Sequence of the target, a small RNA 2'-O-methyltransferase from an unclassified Wenzhouxiangella (possibly one domain of the protein): MMEGLSVLHEARLDQALHRVRASGARRVVDLGCGAGLLLHRLANEEQLEQVVGLESCPHTLAQARQLVAGHSRPPFPQLQLINGSYTESQPSLDDFDAAAMVETIEHINPGKLSAMERVVFEEMRPRVVYVTTPNSEYNCLYGLRPGEFRESDHKFEWDRARFGQWAQGVAQRNSYRVALEGIGEEDPDFGPPTQAACFSRID

Sequence of the starting binder, a 113-residue nanobody (VHH): DVQLQASGGGSVQAGGSLRLSCVASQNVSDFILVGWYRQVPGSQRERVALISNGKPEYAGSVEGRFTISRDNAKNSIYLQMNNLKPEDSAVYYCRAVRGGSYWGQGTQVTVSS

Co-folded model of the target and the binder:
Amino acid sequence: MMEGLSVLHEARLDQALHRVRASGARRVVDLGCGAGLLLHRLANEEQLEQVVGLESCPHTLAQARQLVAGHSRPPFPQLQLINGSYTESQPSLDDFDAAAMVETIEHINPGKLSAMERVVFEEMRPRVVYVTTPNSEYNCLYGLRPGEFRESDHKFEWDRARFGQWAQGVAQRNSYRVALEGIGEEDPDFGPPTQAACFSRID
Amino acid sequence: DVQLQASGGGSVQAGGSLRLSCVASQNVSDFILVGWYRQVPGSQRERVALISNGKPEYAGSVEGRFTISRDNAKNSIYLQMNNLKPEDSAVYYCRAVRGGSYWGQGTQVTVSS
């Protein structure tokens, strides 16, 4: 668990937490929470009222439950973990200030990206949505060949132009403003190893 | 791994020329990117010229004055710098990319007015 946590992933979790803090959010959902590493950090944020983790894999969610056991007591936020997918409607998650989607969208079947957009940006519609995903341009610096992904369960990895197009499209269609940023040490030719989009609701 | 050794820097007056060389410990023909970059103290390293997929590309500030080339028989990458200006003064680094990124140690170019 702790031995598998990379310096890059620590940076992703730190930046996600930073963006949640900067937003002033009190009710936060971690979409695709995985084994609970971000949830564990959010659970220690006394300014938060509620933290929810959503994860579609029951075995992975069980790991998250173990990691955060004992965290839901004053002055810390109310903590809930839900087995479910953010590509399907989640009516219980329609009153949240911020959503984090850390290293999760690359696991979606591309044919379900429109459903995810509807569920997250139209139905849940948090004030802030923070998304991180691999920058495929950086893959050659890890020794990956063209077409290879960083993990075997990734369905896609986008270059910066494609991610930017997606992010701007989502923001425009759903009345959000979006800012793009990198996470990790930036390469002059290939950019950062992780790319991120911070969406802020206009309305 | 690949070792890169840069050389050819020096002092020259404005309008002069220098040719930088970068010798690789391995054949340079299969690198996905080779290039030259420069850095002045207190600034980020900036791209000067590169060859990617056989096509050279140049920063706007050096286009027409600098030429990047590669000699596979000598495992070498070159930067011919003509009509040098004081603002070209920097440490110049060569780079090669193949399954990882490799950098030369740098060579100083100083252009006096």

The site on the target has two parts. One runs from the helical Cys140, Leu141 and Tyr142 into the loop Gly143 to Pro146. The other is the acidic loop Asp187, Pro188, Asp189 and Phe190. In the starting nanobody, numbered sequentially along its chain, Tyr37, Arg47 and Arg95 make polar contacts with the acidic loop, while Ile32, Leu33, Val97 and Trp103 supply nonpolar packing.

All structures and outcomes here come from computational prediction and have not been tested experimentally. Each mutant is made from, and compared with, the template, meaning the best design so far.

The first mutant has lysine in place of Leu33 and phenylalanine in place of both Gly100 and Ser101. It seems, from the prediction, to bind less strongly than the template. Leu33, in CDR1, rests against the target's Asp189 and Phe190. In CDR3, Gly100 grazes the target's Cys140 and Leu141, and Ser101 grazes Leu141. The mutant cannot be placed reliably on the target, and no single change can be blamed from this result. The starting design remains the template.

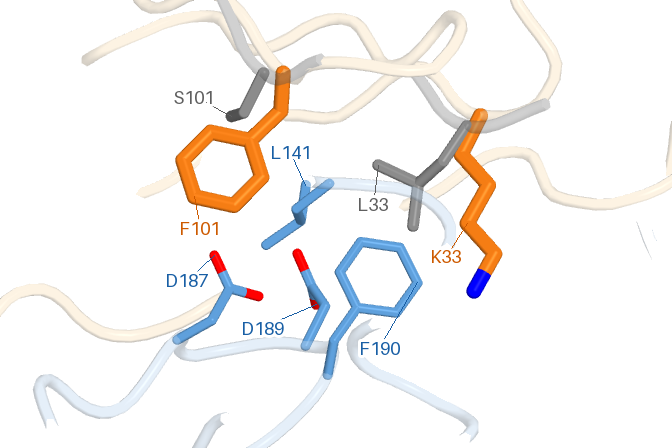
Lysine in place of Leu33 and phenylalanine in place of Ser101, laid onto the template's pose near target Leu141, Asp187, Asp189 and Phe190, with old side chains gray, new ones orange and target residues blue. Throughout, dashed lines are the polar contacts of just the one model drawn; the text goes by what most predictions agree on, which may be fewer bonds.

For tyrosine in place of Gly99, the predicted verdict is an impaired binder. This CDR3 glycine lightly brushes the target from Cys140 to Gly143, and with tyrosine the binding arrangement becomes uncertain. The ring may lack room, or the loop may need backbone angles that glycine adopts most easily. Gly99 stays.

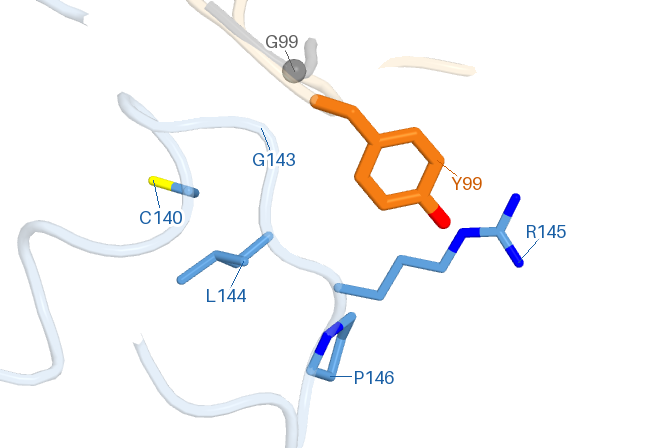
Tyrosine in place of Gly99, with target Cys140 and Gly143 to Pro146.

With the template as the baseline, glycine in place of Arg95 lowers predicted affinity. This CDR3 arginine forms salt bridges with the target's Asp187 and Asp189. Glycine has neither the charge nor the reach for them, which plausibly explains why the mutant finds no dependable position. The change is dropped.

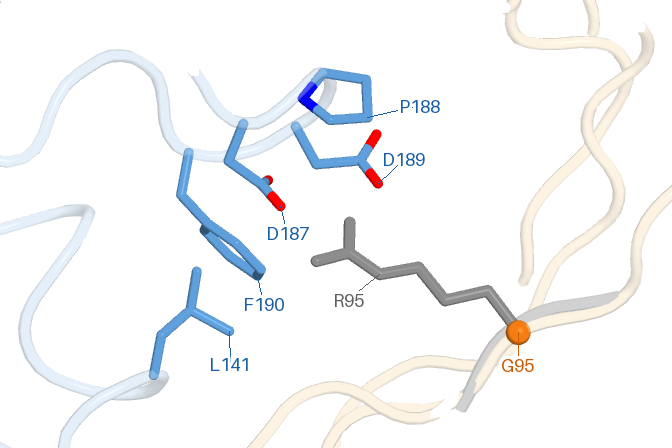
Glycine in place of Arg95, laid onto the template's pose beside target Leu141 and Asp187 to Phe190.

Lysine in place of Leu33, now on its own, is expected to bind less strongly than the template. No clear complex emerges. Although the target's Asp189 might seem to invite a positive charge, the leucine also lies against Phe190, and a branched hydrocarbon probably covers that ring better than a flexible, charged chain. Leu33 is retained.

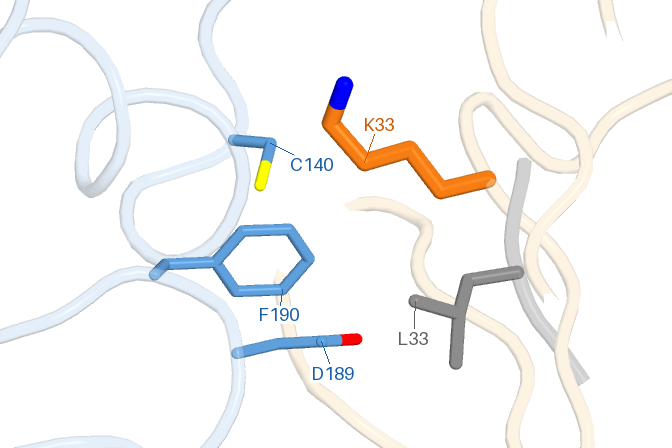
Lysine in place of Leu33, with target Cys140, Asp189 and Phe190.

Arginine in place of Ser101 receives a computed verdict of impaired binding. The serine makes only glancing contact with the target's Leu141, yet the mutant's orientation is poorly defined. So faint a contact explains little, though a long side chain may be hard to accommodate here. The template is unchanged.

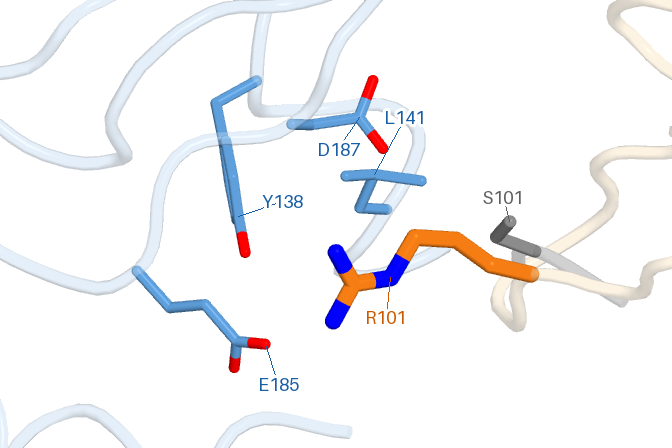
Arginine in place of Ser101, with target Tyr138, Leu141, Glu185 and Asp187.

Relative to the template, alanine in place of Gly100 reduces modelled affinity. The glycine skims the target's Cys140 and Leu141, and one added methyl group is enough to leave the placement in doubt. This suggests a close approach of the backbones or a turn that needs glycine, and would also fit the earlier mutant with phenylalanine here. Gly100 is kept.

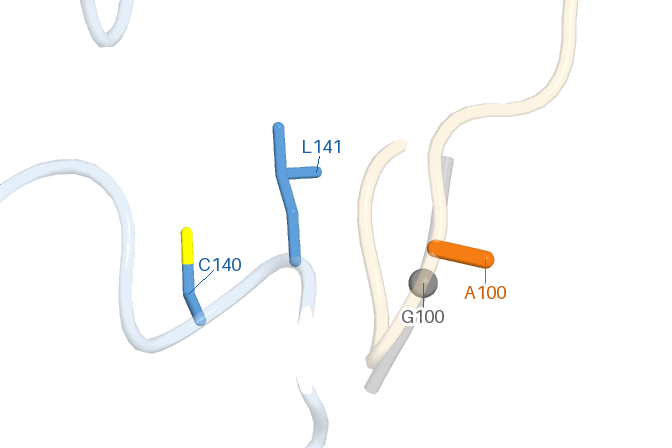
Alanine in place of Gly100, with target Cys140 and Leu141.

The mutant with tyrosine in place of Arg95 appears in the prediction to bind more weakly than the template. It settles into no trustworthy arrangement. Tyrosine is large and can donate a hydrogen bond, but it cannot form salt bridges with the target's Asp187 and Asp189, so bulk seems a poor substitute for arginine's charged tip. It is not carried forward.

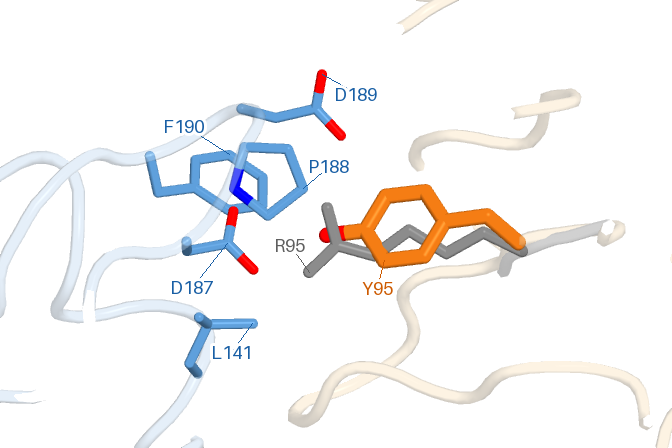
Tyrosine in place of Arg95, laid onto the template's pose beside target Leu141 and Asp187 to Phe190.

The next mutant combines leucine in place of Ile32, isoleucine in place of Leu33 and lysine in place of Arg95. The predicted verdict is a poorer binder. In the template these residues meet, respectively, the target's Cys140, its Asp189 and Phe190, and its two aspartates, whereas the mutant's contacts cannot be established. All the changes are conservative, so shape may matter as well as chemical class. Lysine, for example, lacks the broad guanidinium group that can span neighboring carboxylates. The individual effects are not separable, and none of the changes is kept.

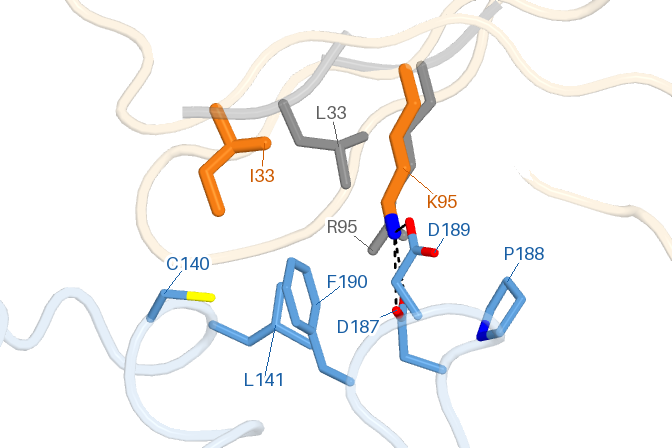
Lysine in place of Arg95 and isoleucine in place of Leu33, with target Cys140, Leu141 and Asp187 to Phe190.

Against the same baseline, arginine in place of Leu33 lowers expected affinity. As with lysine, the leucine's fit against the target's Asp189 and Phe190 gives way to an ill-defined complex. Together the two results suggest that nonpolar packing is worth more here than a possible ion pair. Leucine stays.

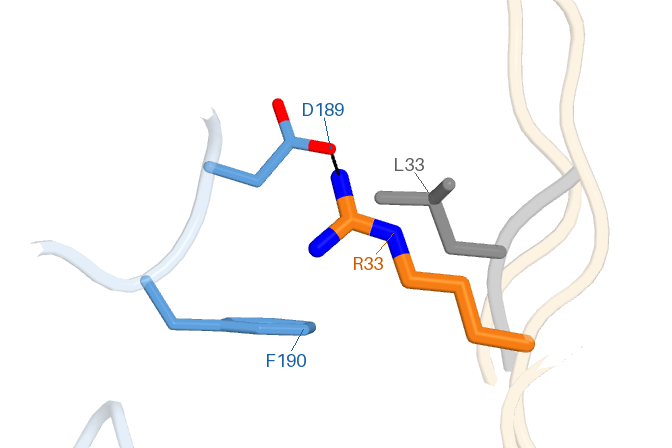
Arginine in place of Leu33, with target Asp189 and Phe190.

Phenylalanine in place of Ser101, taken alone, seems in the model to bind less tightly than the template. An aromatic ring could in principle enlarge the serine's marginal contact with the target's Leu141, but no convincing placement results. Since arginine also fares poorly here, size is a likelier cause than charge. Ser101 is retained.

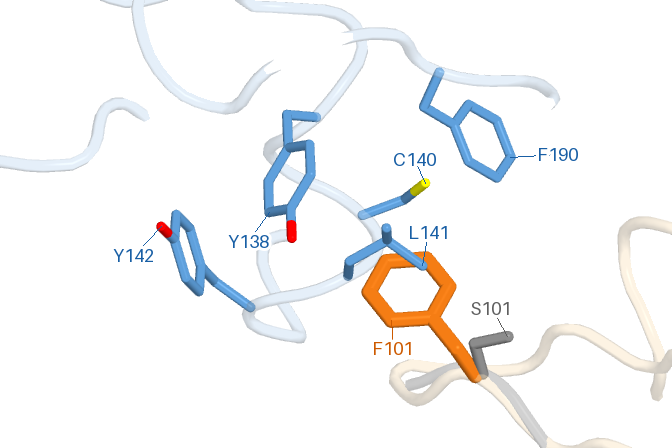
Phenylalanine in place of Ser101, laid onto the template's pose near target Tyr138, Cys140, Leu141, Tyr142 and Phe190.

For glutamine in place of Arg95, the computed verdict is impaired binding. Glutamine is polar but shorter and neutral, and the mutant is not securely located on the target. Every replacement tried here removes the guanidinium group, which points to its pairing with the target's Asp187 and Asp189 as an anchor. The starting design is still the template.

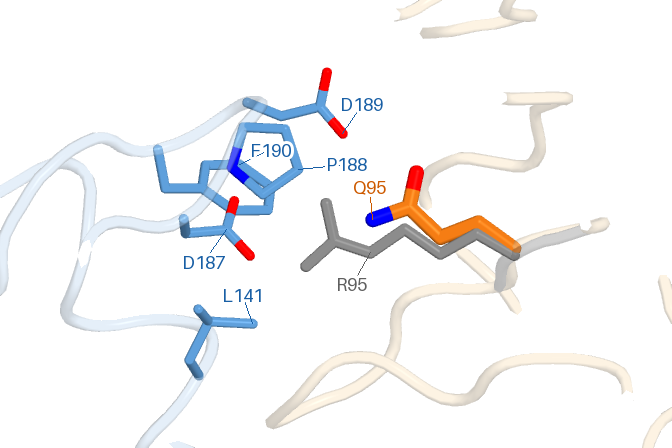
Glutamine in place of Arg95, laid onto the template's pose beside target Leu141 and Asp187 to Phe190.

Compared with the template, phenylalanine in place of Arg98 raises predicted affinity. This CDR3 arginine has no lasting contact with the target, whereas the phenylalanine lies against the target's Gly143, Leu144 and Arg145. A flat, neutral ring suits the backbone that a glycine leaves exposed, and it may also avoid repulsion from Arg145. Nearby, the binder's Ile32 now reaches Pro146, Val97 packs against Leu141, and Gly99 forms a main-chain hydrogen bond with Cys140, suggesting that the whole loop seats more closely. This mutant becomes the template.

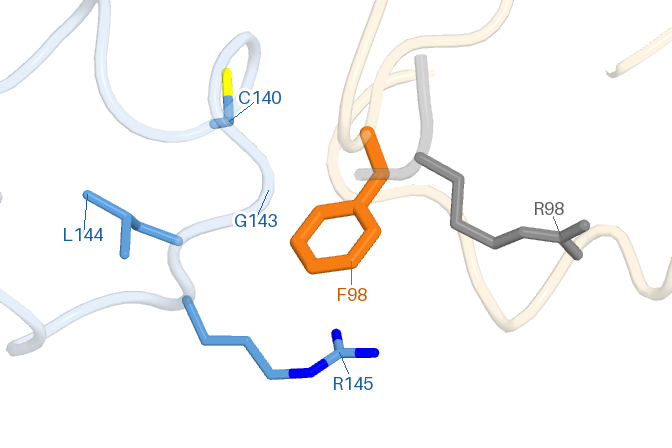
Phenylalanine in place of Arg98, with target Cys140, Gly143, Leu144 and Arg145.

A mutant with valine in place of Ile32, isoleucine in place of Val34 and lysine in place of Phe98 is predicted to bind far less strongly than the template. Its position on the target is unresolved. In the template, Ile32 touches the target's Cys140 and Pro146, while its CDR1 neighbor Val34 makes no persistent contact. Lysine removes the ring from Gly143 to Arg145 and returns a positive charge to that spot. This is a plausible cause, although it is not isolated from the other changes. All three are discarded.

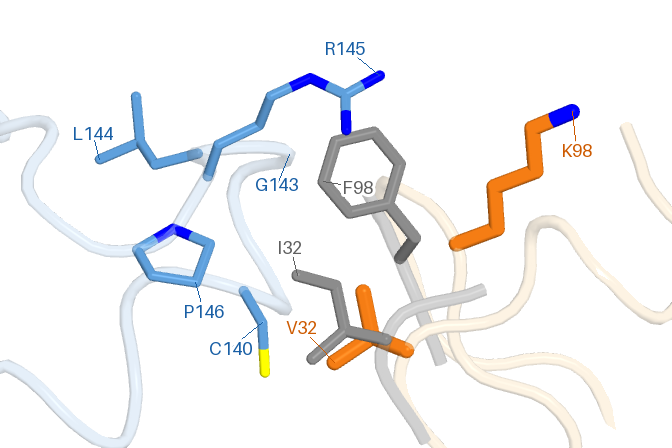
Valine in place of Ile32 and lysine in place of Phe98, with target Cys140 and Gly143 to Pro146.

Leucine in place of Ser52 receives a predicted verdict of improved binding. The CDR2 serine does not consistently reach the target, but the longer leucine packs against the target's Phe190. It probably helps bury that ring, which the binder's Leu33 and Val97 also contact. Leu52 joins Phe98 in the template.

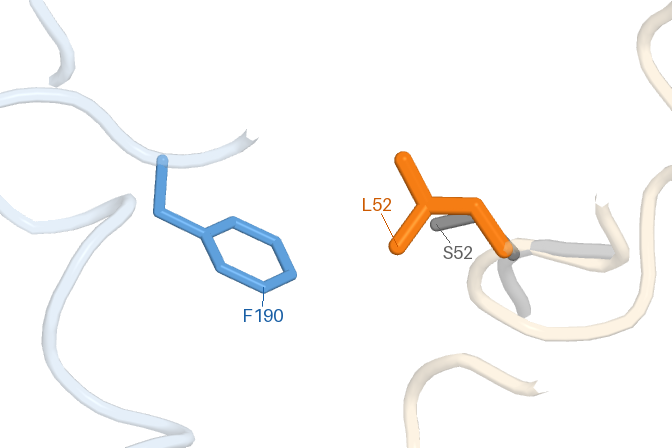
Leucine in place of Ser52, with target Phe190.

With that template as the baseline, valine in place of Ile32, arginine in place of Leu50 and asparagine in place of Lys55 together raise modelled affinity. Val32 keeps the contact with the target's Cys140 but gives up Pro146. In CDR2, Leu50 only grazes the target's Asp189, whereas Arg50 forms a salt bridge with it, and neither residue at position 55 engages the target steadily. The salt bridge is the most visible gain, but no mutant tests it alone. Valine is evidently tolerated in this setting, which makes it a less likely cause of the earlier large drop. All three changes are carried forward.

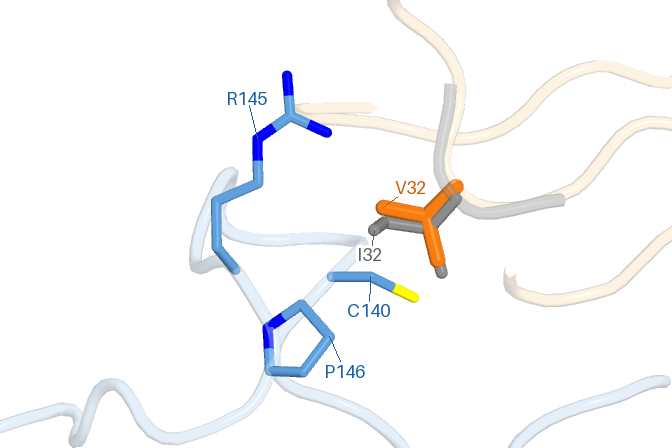
Valine in place of Ile32, with target Cys140, Arg145 and Pro146.

This mutant is the best design overall. It differs from the start by Val32, Arg50, Leu52, Asn55 and Phe98, and is predicted to bind far better, with a confidently modelled interface.

Final sequence: DVQLQASGGGSVQAGGSLRLSCVASQNVSDFVLVGWYRQVPGSQRERVARILNGNPEYAGSVEGRFTISRDNAKNSIYLQMNNLKPEDSAVYYCRAVFGGSYWGQGTQVTVSS

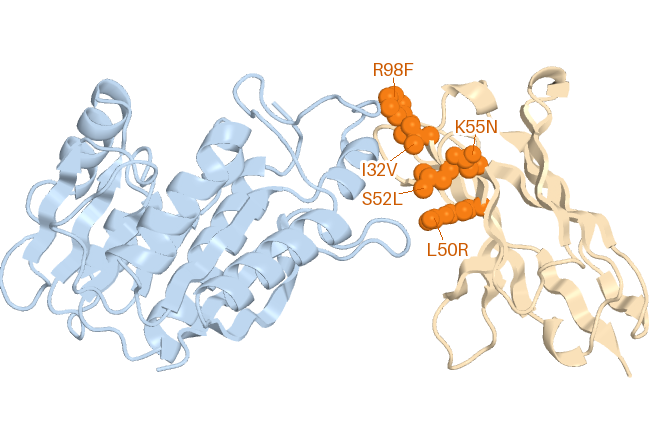
The final complex, with the target pale blue, the binder pale orange and the side chains that differ from the start as orange spheres.

At the target's acidic loop, the predictions favor a cluster of binder arginines. Arg95 bridges Asp187 and Asp189, Arg47 and Arg50 also pair with Asp189, and Tyr37 hydrogen-bonds to it. The adjacent Phe190 calls for aliphatic side chains, supplied by Leu33, Leu52 and Val97.

Along the target's other segment, they favor an aromatic ring at binder position 98 against Gly143 to Arg145, and modest nonpolar residues at 32 and 97 against Cys140, with Val97 also meeting Leu141. Glycine is preferred at 99 and 100, whose backbones hydrogen-bond to those of Cys140 and Leu141, respectively, in the final design.

The predictions argue against replacing Arg95, placing positive charge at 33 or 98, and enlarging positions 99 to 101. They point instead to positions that make little contact, such as 52 and 98, where a side chain matched to the facing surface can reach the target while the existing anchors stay in place.